# Swaps across the CDRs of a nanobody against a Gemmataceae carboxypeptidase regulatory-like domain protein

## The surface and the starting design

The surface covered by the binder combined a short helix, the loop that follows it and the face of neighbouring strands. It offered greasy side chains, exposed backbone and an acidic residue within a small area. The target was the carboxypeptidase regulatory-like domain-containing protein from Gemmataceae, and the binder was a nanobody of 113 residues. Every structure and every binding outcome described here was computed, not measured. Both chains are numbered sequentially from their first residue.

Target sequence: MSRRLGFLAVALCALACSSCGSSSGLYPVTGKVLFNGEPAVGATVTFVRKSSADPLKESTPQGVVAENGMFTLSGPGGDGAPAGEFVVLVEWKEGAGAKRGRAPALSAPDRLKKKYLDPNKPLLTATVEAKSNTLAPFELK

Starting binder sequence: DVQLVESGGGLVQPGGSLRLSCAASESLSSLNTMAWYRQGPGEQRELVAVILLSSLSLYADSVKGRFTISRDNAKNMVYLLMSNLRPEDTAVYYCNRKGGTPWGQGTQVTVSS

The predicted pose of the binder on its target:
Amino acid sequence: MSRRLGFLAVALCALACSSCGSSSGLYPVTGKVLFNGEPAVGATVTFVRKSSADPLKESTPQGVVAENGMFTLSGPGGDGAPAGEFVVLVEWKEGAGAKRGRAPALSAPDRLKKKYLDPNKPLLTATVEAKSNTLAPFELK
Amino acid sequence: DVQLVESGGGLVQPGGSLRLSCAASESLSSLNTMAWYRQGPGEQRELVAVILLSSLSLYADSVKGRFTISRDNAKNMVYLLMSNLRPEDTAVYYCNRKGGTPWGQGTQVTVSS
Repeated sequence: MSRRLGFLAVALCALACSSCGSSSGLYPVTGKVLFNGEPAVGATVTFVRKSSADPLKESTPQGVVAENGMFTLSGPGGDGAPAGEFVVLVEWKEGAGAKRGRAPALSAPDRLKKKYLDPNKPLLTATVEAKSNTLAPFELK
Repeated sequence: DVQLVESGGGLVQPGGSLRLSCAASESLSSLNTMAWYRQGPGEQRELVAVILLSSLSLYADSVKGRFTISRDNAKNMVYLLMSNLRPEDTAVYYCNRKGGTPWGQGTQVTVSS
């Protein structure tokens, strides 16, 4: 009976899985950020790994919310994020998303009043799977 | 390539304070995560603090509540304010992009009575 399939399938599956674009260990992540139903244009989104012995050393993929409310993640290792569970932090400085493209002042206050910036009491989380990810919208208030 | 120059180190007594500075040769992008590392005598370089996009920072447990990382993107500067210094904080301190190379020369901090 087909026990020979098991050995070949395991080897072929390993090779096929490596062709799924996981050469960097990063997977595409797209999401959306809304504030009171409107795009949070220019907000910065940061993913921080939820469970780690050393959170400081973990990847912290980041994205900026575009005019349509969408963001994509990237970091020093390339586009996307590693698979796993993340806390999602959002900062939206006054002046962010201005059409002239000017960065807000470093001292500009967060329009969200730091509500979504506490990694120890997170209001937002996400799971990144080992595939392309389109996350449900983050509805901020 | 970004060149990084650390400064502000010195000899200080336990309980003292220092502010380290890191000058970058090029404008930092809004997506760059900047960090301070340190390397003690005979030890590996270790991550001390990171600053994410502007205001969020993370710290090693050994320095929480004593060190503050900050950045001034207009001046291409990153800072590390160190307070209540201890002998075990003695090290060469380096700044870099998190996970980045190459390294600057660093700045020596010595905490000794």

In the starting model, the binder's framework residue L47 lay against target L56 and K57, and its CDR2 residue V50 also met target L56. Two more CDR2 residues reached the strands and the adjoining loop: L52 rested on target T60, and S54 hydrogen-bonded to target E91. From CDR3, the side chain of K98 hydrogen-bonded to the backbone of target L56 and E58. Each variant below was built on the incumbent, the best design up to that point.

## S29T

The S29T variant, altered in CDR1, was set against the incumbent, and its predicted binding to the target was found to be superior. It became the new incumbent. Neither S29 nor T29 made a steady contact with the target, so the swap did not act through a direct contact of its own. The modelled pose shifted, however. The backbones of binder L53 and S55 gained hydrogen bonds to target Q62 and E91 respectively, while S54 exchanged its hydrogen bond to E91 for simple packing. The improvement may reflect this resettling of CDR2, though the contacts do not show how one added methyl group would cause it.

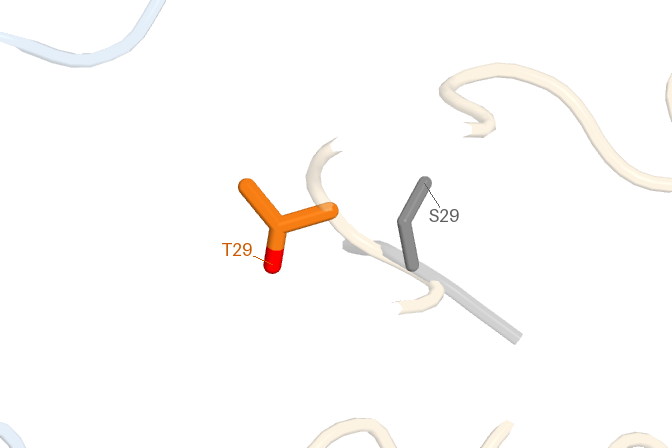
Close-up of S29T, with the old side chain in gray and the new one in orange; target residues are drawn in blue in these views, but none is close enough to appear here. Each close-up shows one of several predicted models, with close polar atoms joined by dashes; the text goes by what most predictions agree on, which may be fewer bonds.

## K98Q

Engineered into the incumbent, the K98Q swap in CDR3 was predicted to loosen binding to the target by a wide margin. The incumbent was retained. K98 had hydrogen-bonded to the backbone of target L56 and E58 and packed against target K57. With Q98, the model settled on no dependable pose, so no replacement contacts could be read. Glutamine is polar but carries no charge, and the loss of lysine's positive charge probably mattered.

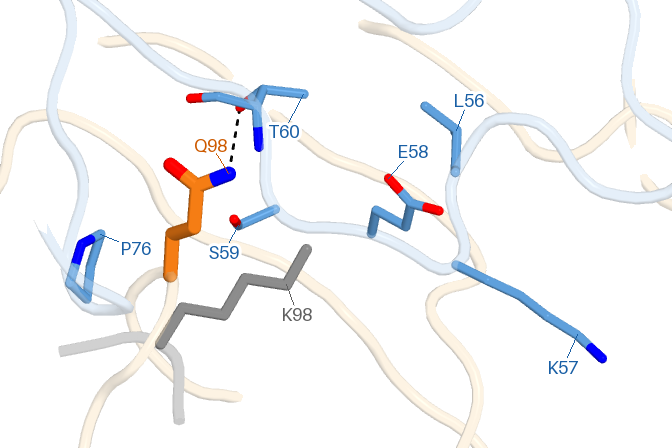
Close-up of K98Q, with target residues L56, K57, E58, S59, T60 and P76.

## G99Y

G99Y, within the CDR3 of the binder, was predicted to disfavor binding to the target strongly. The incumbent stayed in place. G99 had made no steady contact with the target, so no existing interaction of its side chain was at stake. The Y99 model gave no trustworthy placement of the binder. A likely reason is bulk: tyrosine put a large aromatic ring where glycine had no side chain at all, next to the important K98.

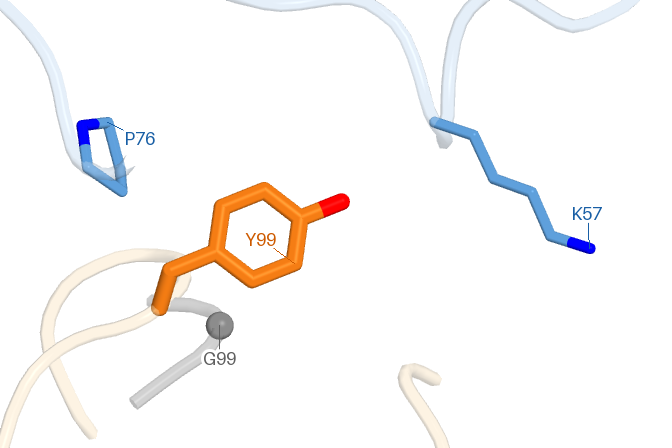
Close-up of G99Y, with target residues K57 and P76.

## S55E

As a result of S55E, in CDR2, predicted affinity toward the target was lost, and heavily. The swap was not carried forward. S55 had hydrogen-bonded to target E91 through both its backbone and its side chain. Once E55 took its place, the binder could not be positioned with confidence. Glutamate is normally negatively charged, as is E91, so repulsion between like charges is the probable cause.

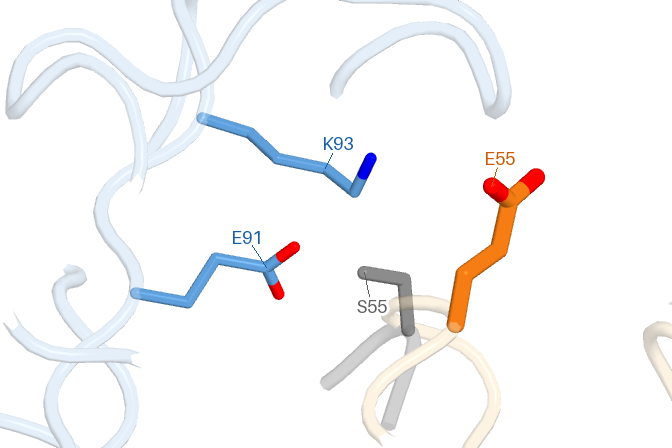
Close-up of S55E, with target residues E91 and K93.

## K98V

As for K98V, in CDR3, the binder ended up with far worse predicted binding. The incumbent was unchanged. The lysine's hydrogen bonds to the backbone of target L56 and E58, and its packing on K57, were again what the swap put at risk, and again no reliable pose emerged. Valine is short, uncharged and unable to hydrogen-bond through its side chain, so it presumably could not do the lysine's work.

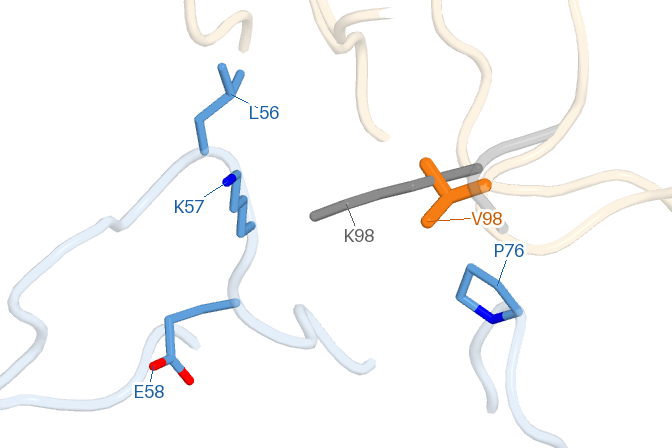
Close-up of K98V, the variant laid onto the earlier design's pose, with target residues L56, K57, E58 and P76.

## L58I

The L58I variant, altered in CDR2, was set against the incumbent, and its predicted binding was found to be superior. It was carried forward. L58 had packed on target L56; I58 packed on both P55 and L56 of the target. Elsewhere, binder K98 gained packing against target P76. The two side chains are equally large and similarly greasy, so the gain probably came from isoleucine's different branching, which appeared to suit this hydrophobic patch.

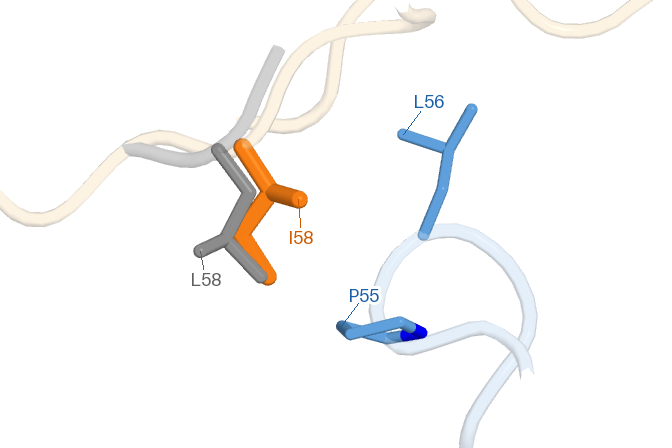
Close-up of L58I, with target residues P55 and L56.

## N32H, Y59R and K98R

Engineered into the incumbent together, the swaps N32H in CDR1, Y59R in CDR2 and K98R in CDR3 were predicted to tighten binding to the target. All three were carried forward. N32 had hydrogen-bonded to target Q62 and S74, including the backbone of S74. H32 kept the hydrogen bonds to S74 and its backbone, and packed on Q62, S74 and G75. At position 59, the tyrosine and the arginine alike made only marginal contact with target L56. R98 hydrogen-bonded to the backbone of target L56 and K57, where K98 had used L56 and E58, and it kept the packing on P76 but not that on K57. Binder L56 also gained packing on target T46, while binder L53 lost its packing on T44. Histidine's broader ring may have helped, as may arginine's retained positive charge, but the combination cannot assign the gain to any one swap.

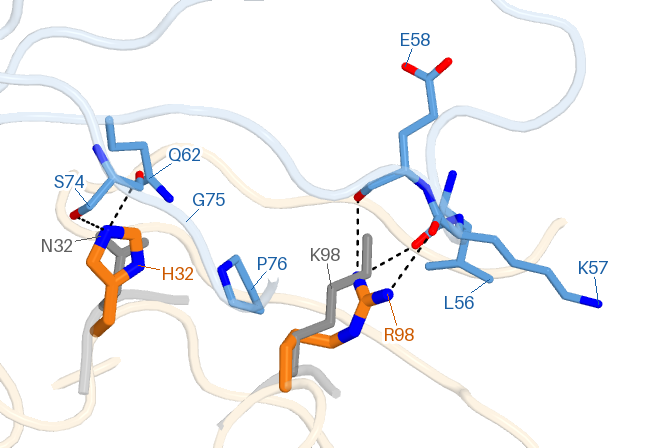
Close-up of K98R and N32H, with target residues L56, K57, E58, Q62, S74, G75 and P76.

## I58L

I58L, which restored the starting residue in CDR2, was predicted to disfavor binding to the target severely. The incumbent kept I58. That isoleucine had packed on target P55 and L56, whereas the L58 model offered no pose worth reading. The result agrees with a preference for isoleucine's shape at this spot. Still, leucine had been tolerated in earlier designs, and the contacts do not explain so large a drop.

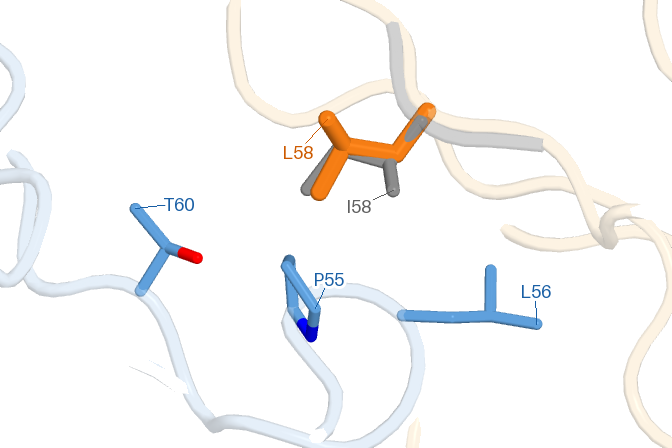
Close-up of I58L, the variant laid onto the earlier design's pose, with target residues P55, L56 and T60.

## L52Q, L53S and L56Y

As a result of L52Q, L53S and L56Y, all in CDR2, predicted affinity toward the target was lost by a large margin. None was carried forward. L52 had packed on target T60 and Q62. L53 had packed on Q62 and hydrogen-bonded to it through its backbone, and binder L56 had packed on T46, L89 and L117. The altered binder had no confidently modelled position. Two greasy side chains had become polar and a third had become a larger aromatic, so weakened hydrophobic packing is a reasonable inference, but the shares of the three swaps cannot be separated.

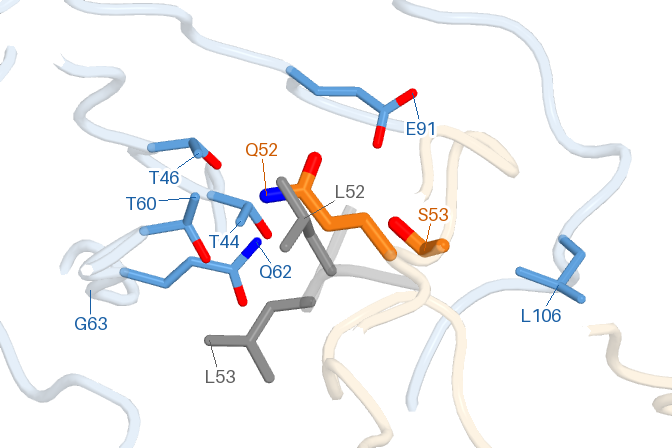
Close-up of L52Q and L53S, with target residues T44, T46, T60, Q62, G63, E91 and L106.

## S54M

As for S54M, in CDR2, the binder ended up with much worse predicted binding. The incumbent was retained. S54 had packed on target E91, and no settled arrangement was found for M54. Methionine is much larger than serine and lacks its hydroxyl group, so it was probably a poor neighbour for a charged glutamate in a space that had held a small side chain.

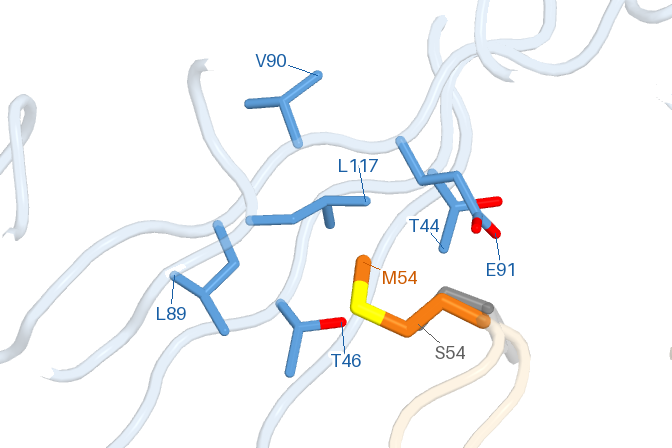
Close-up of S54M, with target residues T44, T46, L89, V90, E91 and L117.

## S55P

The S55P variant, altered in CDR2, was set against the incumbent, and its predicted binding was found to be far inferior. S55 therefore remained. Its backbone and side chain had both hydrogen-bonded to target E91. With P55 in the binder, the model was too uncertain to show any contacts. Proline has no hydroxyl group and stiffens the backbone, so it likely disrupted both parts of that interaction.

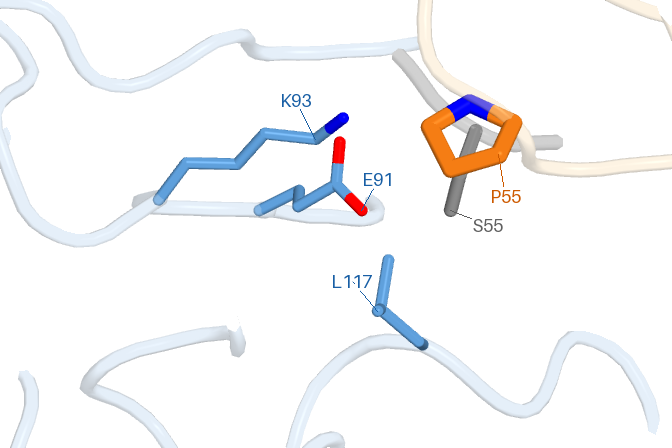
Close-up of S55P, with target residues E91, K93 and L117.

## L56W

Engineered into the incumbent, the L56W swap in CDR2 was predicted to loosen binding to the target drastically. The incumbent was unchanged. Binder L56 had packed on target T46, L89 and L117, and W56 yielded no convincing pose. Tryptophan is hydrophobic too, so greasiness alone was evidently not enough; its much larger ring system was probably too big for the space leucine had filled.

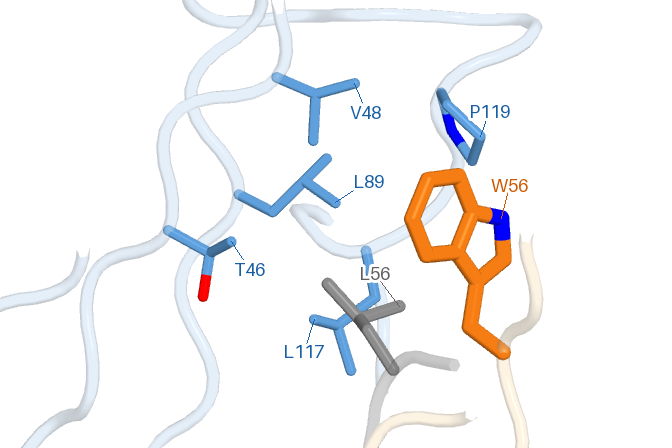
Close-up of L56W, with target residues T46, V48, L89, L117 and P119.

## H32Q

H32Q, within the CDR1 of the binder, was predicted to disfavor binding to the target, though without the collapse in confidence seen for some other swaps. The incumbent kept H32. The histidine had packed on target Q62, S74 and G75 and hydrogen-bonded to S74 and its backbone; Q32 kept only a hydrogen bond to S74. Binder L53 gained packing on T44 and R98 gained packing on K57, but binder L56 lost T46. Glutamine can hydrogen-bond but has no aromatic ring, so the lost packing probably outweighed the gains.

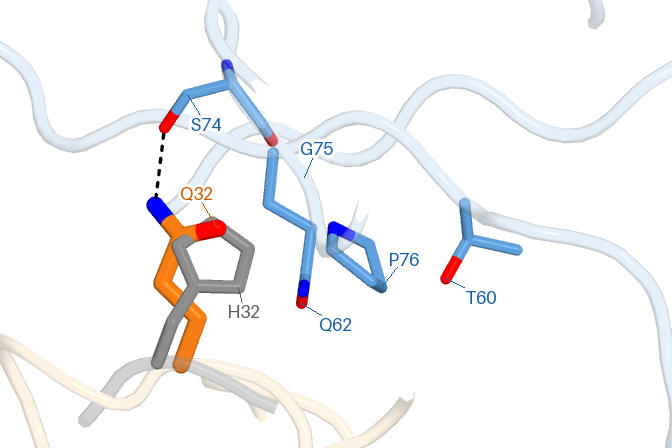
Close-up of H32Q, with target residues T60, Q62, S74, G75 and P76.

## L52M

As a result of L52M, in CDR2, predicted affinity toward the target was gained. The swap was carried forward. L52 had packed on target T60 and Q62, and M52 packed on the same two residues. Methionine preserved the hydrophobic character of the position while offering a longer, more flexible chain, which may have fitted slightly differently. The listed contacts were the same before and after, however, and do not themselves account for the improvement.

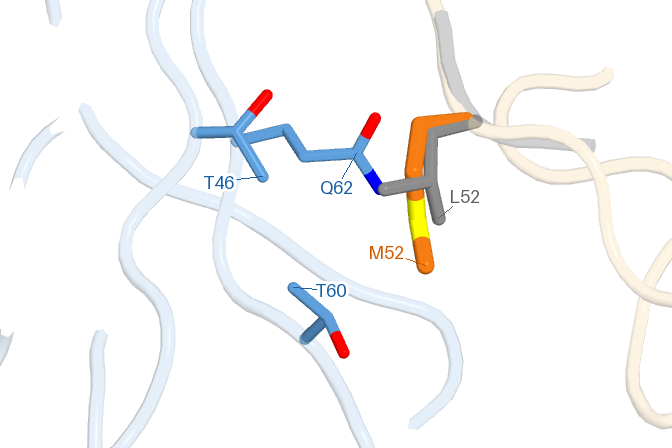
Close-up of L52M, with target residues T46, T60 and Q62.

## R98M

As for R98M, in CDR3, the binder ended up with far worse predicted binding. The incumbent was retained. R98 had hydrogen-bonded to the backbone of target L56 and K57 and packed on P76, whereas M98 left the model without a credible pose. Methionine is long enough to pack but has no charge and no comparable hydrogen-bonding group, which probably explains the loss.

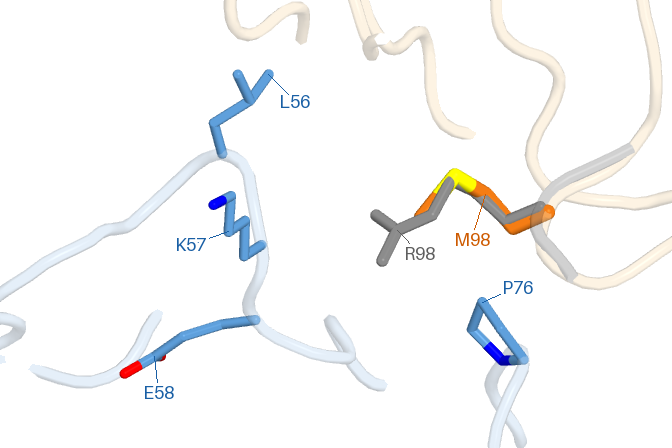
Close-up of R98M, the variant laid onto the earlier design's pose, with target residues L56, K57, E58 and P76.

## The best design and what this target wants

The best design was the incumbent after L52M. It differed from the starting binder by S29T, N32H, L52M, L58I, Y59R and K98R, and was predicted to bind far better than the start, with a confidently modelled interface.

Final binder sequence: DVQLVESGGGLVQPGGSLRLSCAASESLTSLHTMAWYRQGPGEQRELVAVIMLSSLSIRADSVKGRFTISRDNAKNMVYLLMSNLRPEDTAVYYCNRRGGTPWGQGTQVTVSS

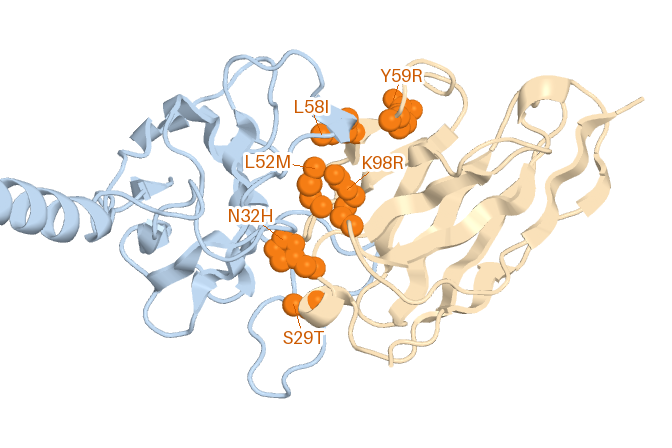
The whole final complex, with the target in pale blue, the binder in pale orange and the side chains that differ from the start as orange spheres.

The predictions favored a positively charged residue at position 98, set against the backbone around target L56 to E58. Lysine and arginine both served there, while glutamine, valine and methionine all failed badly. Whether arginine improves on lysine remains open, because it arrived with two other swaps. Beside it, G99 was best left without a bulky aromatic.

CDR2 carried much of the remaining interface. Position 58 favored isoleucine against target P55 and L56, and position 52 favored a flexible hydrophobic residue against T60 and Q62. Position 56 favored leucine against T46, L89 and L117; tryptophan failed there alone, and tyrosine failed only in company. The triple swap also advises caution about polar residues at 52 and 53, without proving either harmful. Facing target E91, small serines were favored at 54 and 55, with methionine to be avoided at the first, and glutamate and proline at the second.

In CDR1, histidine was favored over glutamine at position 32, where it could both pack and hydrogen-bond around target Q62, S74 and G75. Its advantage over the original asparagine was never isolated. Threonine at 29 helped without touching the target, a reminder that a useful swap may lie outside the direct contacts. Overall, the predictions favored a binder that matches the greasy patches with side chains of modest size, keeps a positive charge over the exposed backbone, and presents small polar groups to the acidic residue.